Side-chain swaps in a minibinder for Aeromonas GutM

A tryptophan projects from a helix of the target, the transcriptional regulator GutM from Aeromonas (the sequence used may be a single domain of it). The binding site ran along this helical surface and onto neighboring strands and arginine-bearing loops. The binder was a 67-residue miniprotein that met the site with two helices. All structures were computer models, and every effect on binding was predicted from them, not measured.

Target sequence: MDSVNALIIVASGAWTLQMGFGFIQMQTFNKLIQKMAQCGDMKIGRSLGRFSSRVIVVFSHDHDGVIIDASIIKGRTVFARPNPFDAMIGQNVLNIHAVAMSGKFDKKTSEALRSAVS

Starting binder: DEVEELLEEIFELFERQQDDFYDMRVEVAKKSGGKSPEEIEKIQLEEFLEAAEEQAQKLFKLLRRYQ

Each variant was made from, and compared with, the reference, meaning the best design up to that point. Swaps always refer to the binder, and target residues are identified as such.

1. I40K replaced an isoleucine in helix 2 that rested against target I33 and Q34. The swap was predicted to impair binding and was not kept. The lysine still met target Q34 but no longer I33, and binder A29 lost touch with target I44. A positive charge may have been poorly accommodated beside this partly nonpolar patch.

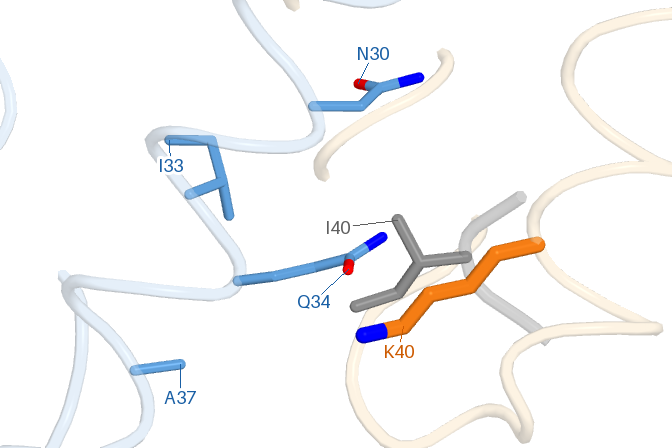
I40K is shown near target N30, I33, Q34 and A37, with the old side chain gray, the new one orange and target residues blue. Dashes in these pictures mark polar contacts in a single prediction; the description keeps to bonds found in a majority of the models.

2. L63Y put an aromatic ring near the end of helix 2, where leucine touched target I8. The variant scored about level with the reference and was set aside. Tyrosine met the same isoleucine and found no further partner, suggesting that extra bulk had little to offer at this edge of the site.

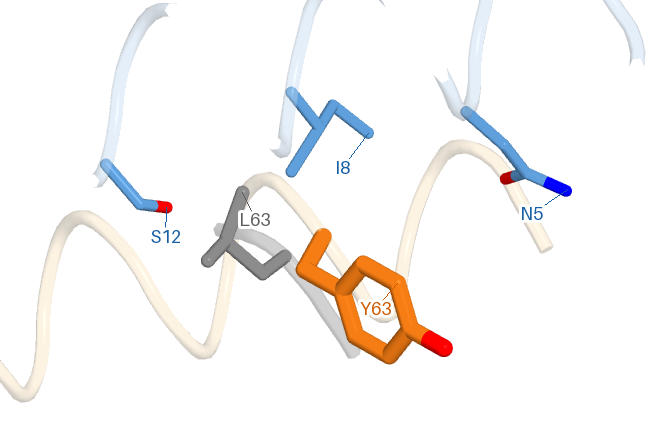
L63Y is shown with target N5, I8 and S12.

3. D19E lengthened an acidic side chain in helix 1 that lay against target R50 and formed salt bridges with R50 and R54. The modelled interaction was essentially unchanged, and aspartate stayed. Glutamate touched both arginines but paired its charge only with R54. Either acid apparently suited this basic loop.

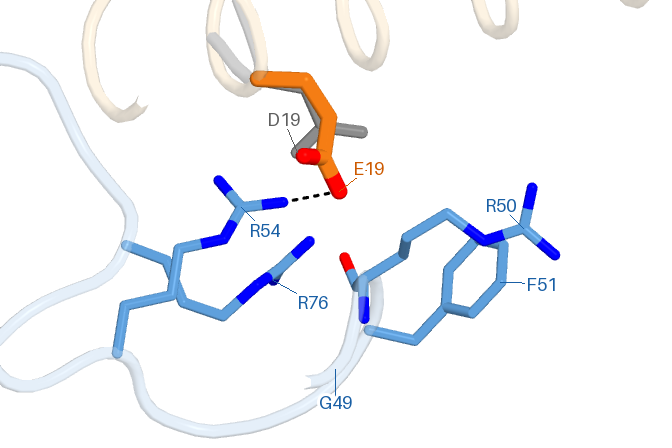
D19E is shown with target R50, F51, R54 and R76.

4. E2Q was combined with D19E. Binder E2, at the start of helix 1, touched target V4, while D19 paired with target R50 and R54. The combination was computed to be neutral and was not retained. Q2 kept the valine contact, and E19 again bridged to target R54. Since D19E alone had also been neutral, the charge at position 2 probably mattered little.

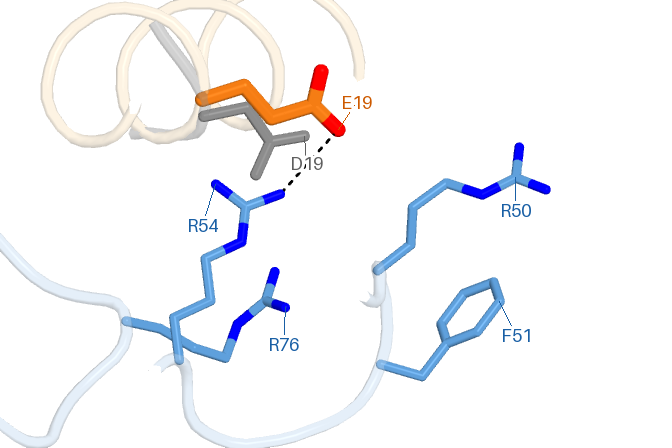
The D19E swap of this variant is shown with target R50, F51, R54 and R76.

5. Q17H and R25Q were made together in helix 1. Binder Q17 lay against target W15 and Q18 and hydrogen-bonded to the latter, while R25 hydrogen-bonded to target Q25 and touched F29. Predicted binding hardly moved, and the reference stood. The histidine met target M19 instead, and the new glutamine retained only target F29. A hydrogen bond from the backbone of binder F14 to target Q18 and a salt bridge from binder D20 to target R50 appeared, perhaps offsetting the losses.

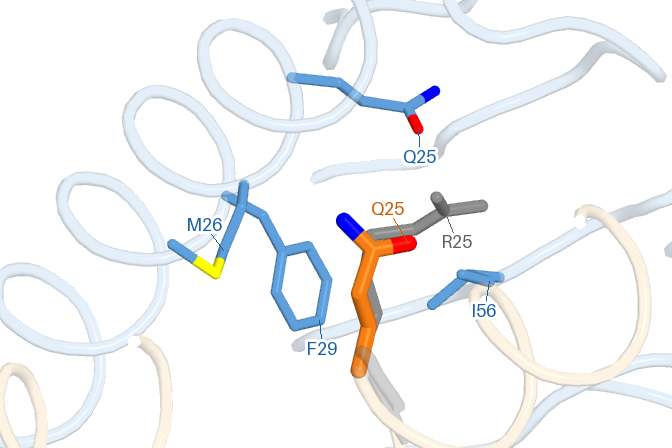
R25Q is shown with target Q25, M26, F29 and I56.

6. D23W exchanged a helix 1 aspartate, salt-bridged to target R46, for a large aromatic residue. The swap was expected neither to help nor to hurt, and it was dropped. Tryptophan lay against the same arginine. Aromatic rings can associate favorably with arginine, which may have compensated for the missing charge pair.

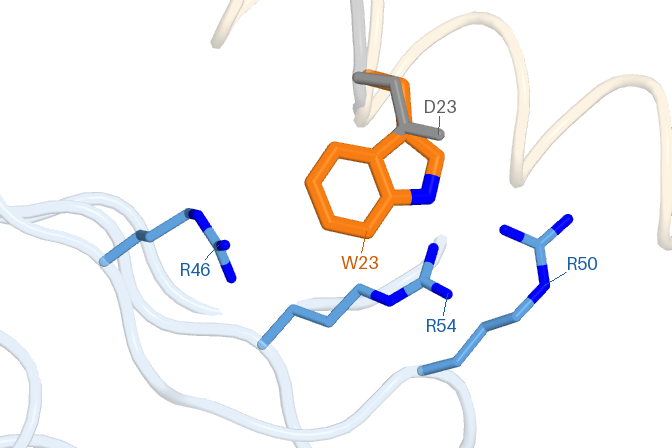
D23W is shown with target R46, R50 and R54.

7. Q18N shortened a helix 1 glutamine that contacted target Q18 and T77. The variant scored much like the reference, which was kept. Asparagine gave up those close contacts but hydrogen-bonded to target Q18, plausibly an even trade.

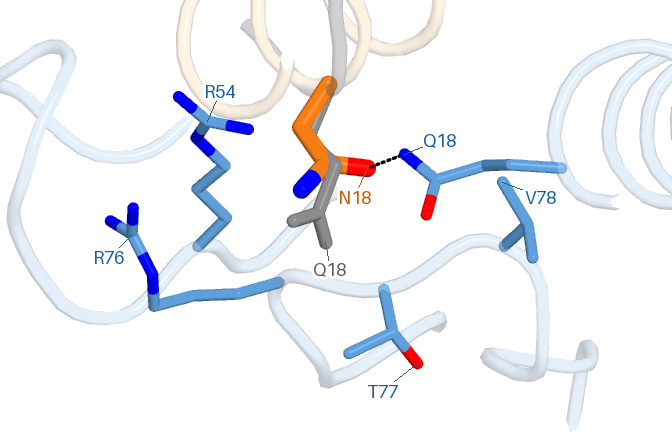
Q18N is shown with target Q18, R54, R76, T77 and V78.

8. I40Q placed a neutral polar side chain where isoleucine met target I33 and Q34. No appreciable change in binding was predicted, and isoleucine remained. Glutamine turned to target N30, touching it and forming a hydrogen bond. Both this swap and I40K gave up the contact with target I33, so the lysine's penalty more likely came from its charge or its lack of a compensating hydrogen bond.

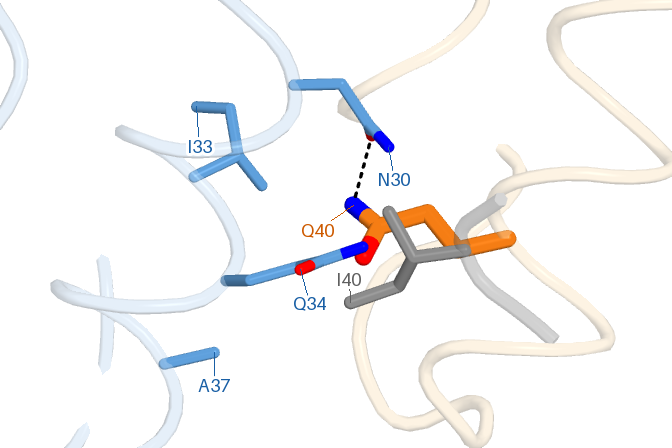
I40Q is shown with target N30, I33, Q34 and A37.

9. I10L moved the branch point of a helix 1 side chain that sat against target L7 and A11. The modelled interaction was about as strong as before, and the swap was not adopted. Leucine had the same partners, so this nonpolar surface seemed indifferent to which isomer covered it.

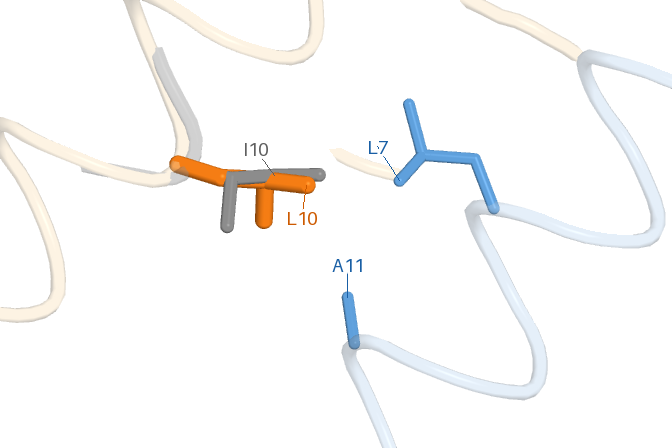
I10L is shown with target L7 and A11.

10. V3A was paired with L59F. Binder V3 in helix 1 only grazed target S3, V4 and L7, and L59 in helix 2 touched target W15. The pair was predicted to improve binding and became the reference. A3 remained marginal, whereas F59 spread across target A11, S12 and W15, although binder Q55 lost contact with the tryptophan. A broad ring covering the small residues beside target W15 offered a plausible explanation, but neither swap was tested alone.

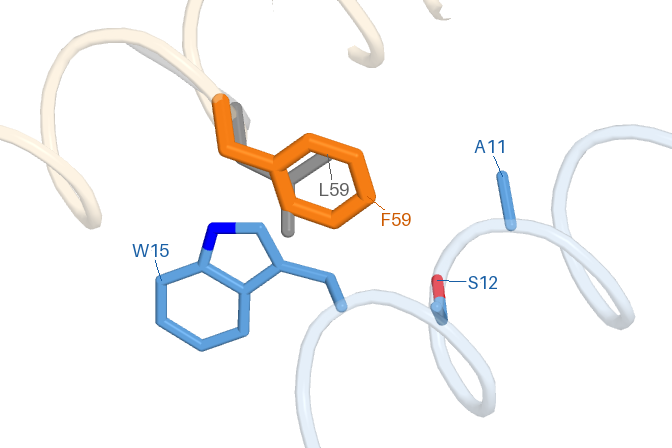
L59F is shown with target A11, S12 and W15.

11. Y22K and F59P altered both helices. Binder Y22 nestled among target R46, R54 and I56 and hydrogen-bonded to the backbone of S47 and V55, while F59 covered target A11, S12 and W15. The variant scored far below the reference and was discarded. The modelling could not place this binder reliably, so no new contacts could be assigned. Lysine would bring positive charge between arginines, and proline would remove a ring and probably distort helix 2. Either or both could have been responsible.

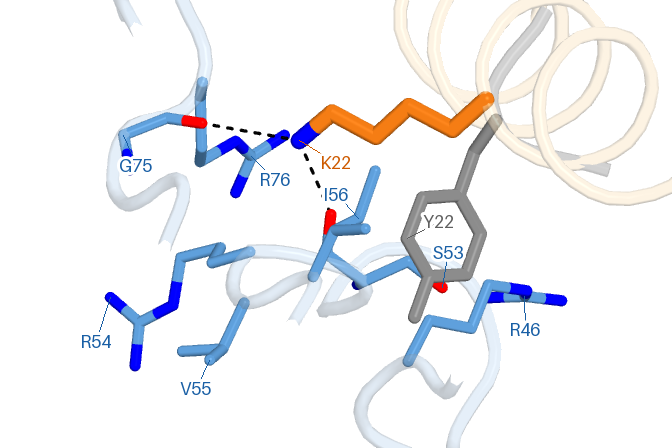
Y22K is shown with target R46, R54, V55 and I56 and their neighbors.

12. Q18R introduced a longer, charged side chain where binder glutamine contacted target Q18 and T77. The swap was computed to be favorable and joined V3A and L59F in the reference. Arginine preserved both contacts and added hydrogen bonds to target Q18 and the backbone of target R76. Binder E15 also gained a salt bridge to target R54. Arginine's reach probably let it bond and maintain close contact at once, where the shorter asparagine had traded one for the other.

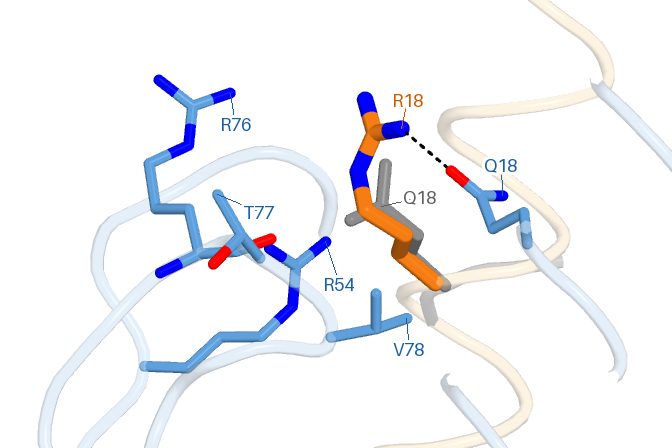
Q18R is shown with target Q18, R54, R76, T77 and V78.

13. A3V and A56M enlarged two alanines. Binder A3 lay at the fringe of target S3, V4 and L7, and A56 in helix 2 sat against target W15. The modelled interaction got weaker, so both alanines stayed. V3 touched target S3 and V4, but M56 only brushed target W15 and M19, and binder D19 lost its salt bridge to target R50. Methionine may have been too large for the space beside the tryptophan, though the two swaps were not separated.

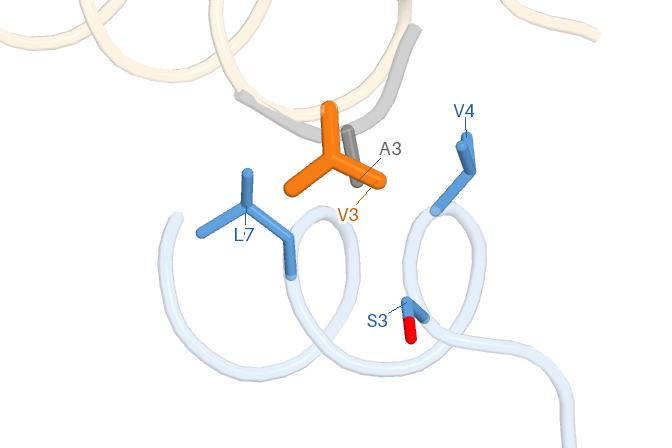
A3V is shown with target S3, V4 and L7.

14. F14L removed an aromatic ring from helix 1 that lay against target A14 and W15, at a position whose backbone hydrogen-bonded to target Q18. The swap was expected to help and was carried into the reference. Leucine kept all these interactions, while binder I10 lost contact with target L7 and the salt bridge from binder E15 to target R54 disappeared. The contacts did not explain the gain, although the smaller side chain may have fitted more easily.

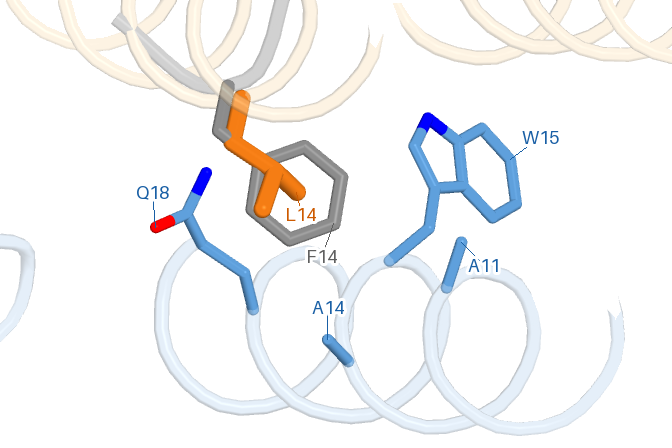
F14L is shown with target A11, A14, W15 and Q18.

15. E41D shortened a helix 2 glutamate that hydrogen-bonded to target Q34. The computed effect was negligible, and glutamate was retained. Aspartate bonded to both target N30 and Q34, but the backbone of binder I40 lost its bond to N30. The polar contacts appeared to have been rearranged without net benefit.

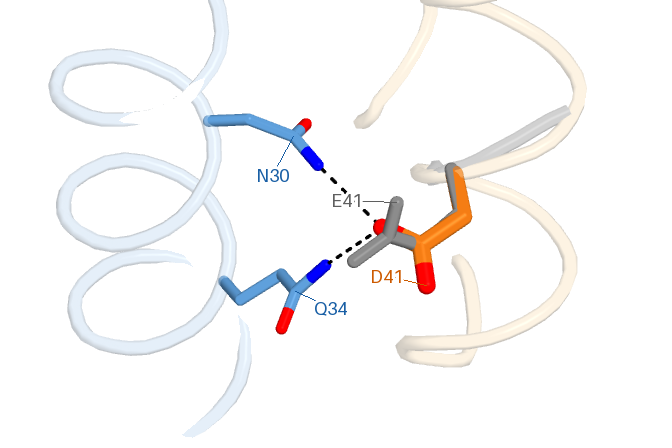
E41D is shown with target N30 and Q34.

16. Y22M replaced the tyrosine that sat among target R46, R54 and I56, hydrogen-bonding to target S47 and to the backbone of S47 and V55. This swap was expected to hurt and was rejected. Methionine touched the same arginines and isoleucine but made none of the hydrogen bonds. Nonpolar bulk alone therefore seemed insufficient, and the hydroxyl-bearing ring probably mattered, consistent with the poor showing of the variant containing Y22K.

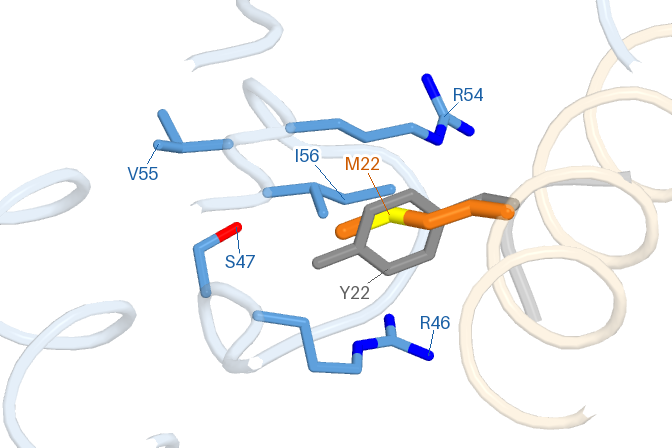
Y22M is shown with target R46, S47, R54, V55 and I56.

17. R16K exchanged basic residues at a helix 1 position that had no persistent target contact in the reference. Predicted binding stayed about the same, and arginine was kept. Lysine likewise found no lasting partner, as might be expected of a conservative swap outside the contact surface.

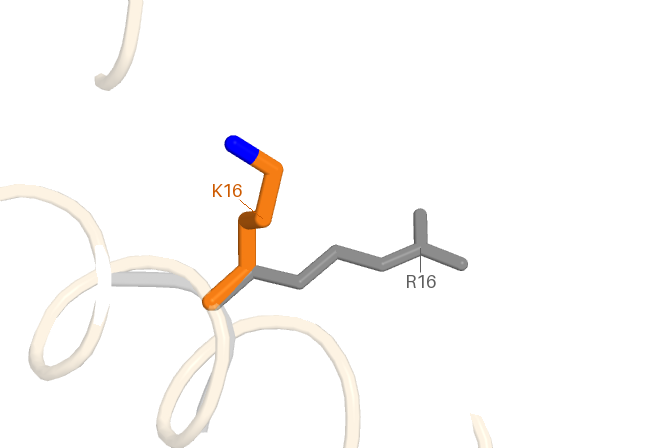
R16K is shown with no target residue close enough to be drawn.

The best design overall was variant 14, carrying V3A, F14L, Q18R and L59F. It scored far above the starting binder, and its interface was modelled with confidence.

Final binder: DEAEELLEEIFELLERQRDDFYDMRVEVAKKSGGKSPEEIEKIQLEEFLEAAEEQAQKFFKLLRRYQ

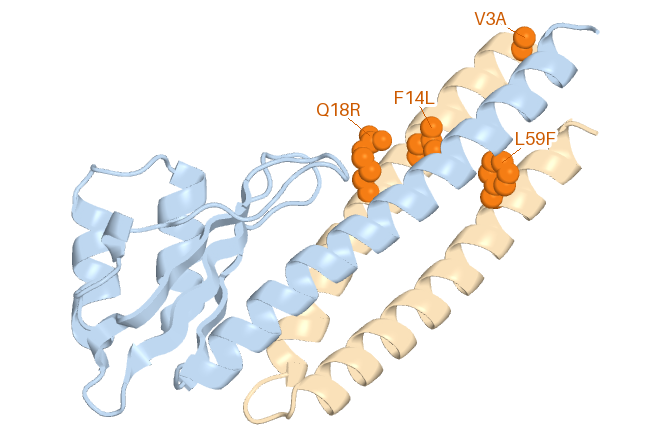
The whole final complex is shown with the target pale blue, the binder pale orange and the side chains that differ from the start as orange spheres.

For this target, the predictions favored a close nonpolar fit around target W15: leucine over phenylalanine at binder position 14, and phenylalanine at 59 (introduced together with alanine at 3), with alanine retained at 56. They favored tyrosine at 22, reaching between target R46 and R54 to backbone hydrogen-bond partners. Arginine was preferred at 18, where its bond to target Q18 persisted in the final model, although its contacts with target R76 and T77 did not. Binder F21, A29 and F48 covered further nonpolar surface, and E15, D19 and D23 paired with target arginines. Of these, only 19 and 23 were varied, accepting glutamate and tryptophan respectively. Positions 2, 10, 16, 41 and 63 tolerated the swaps tried. The predictions argued against lysine at 40 and against giving up the tyrosine at 22 and, less directly because they came in paired swaps, against proline at 59 and added bulk at 3 or 56.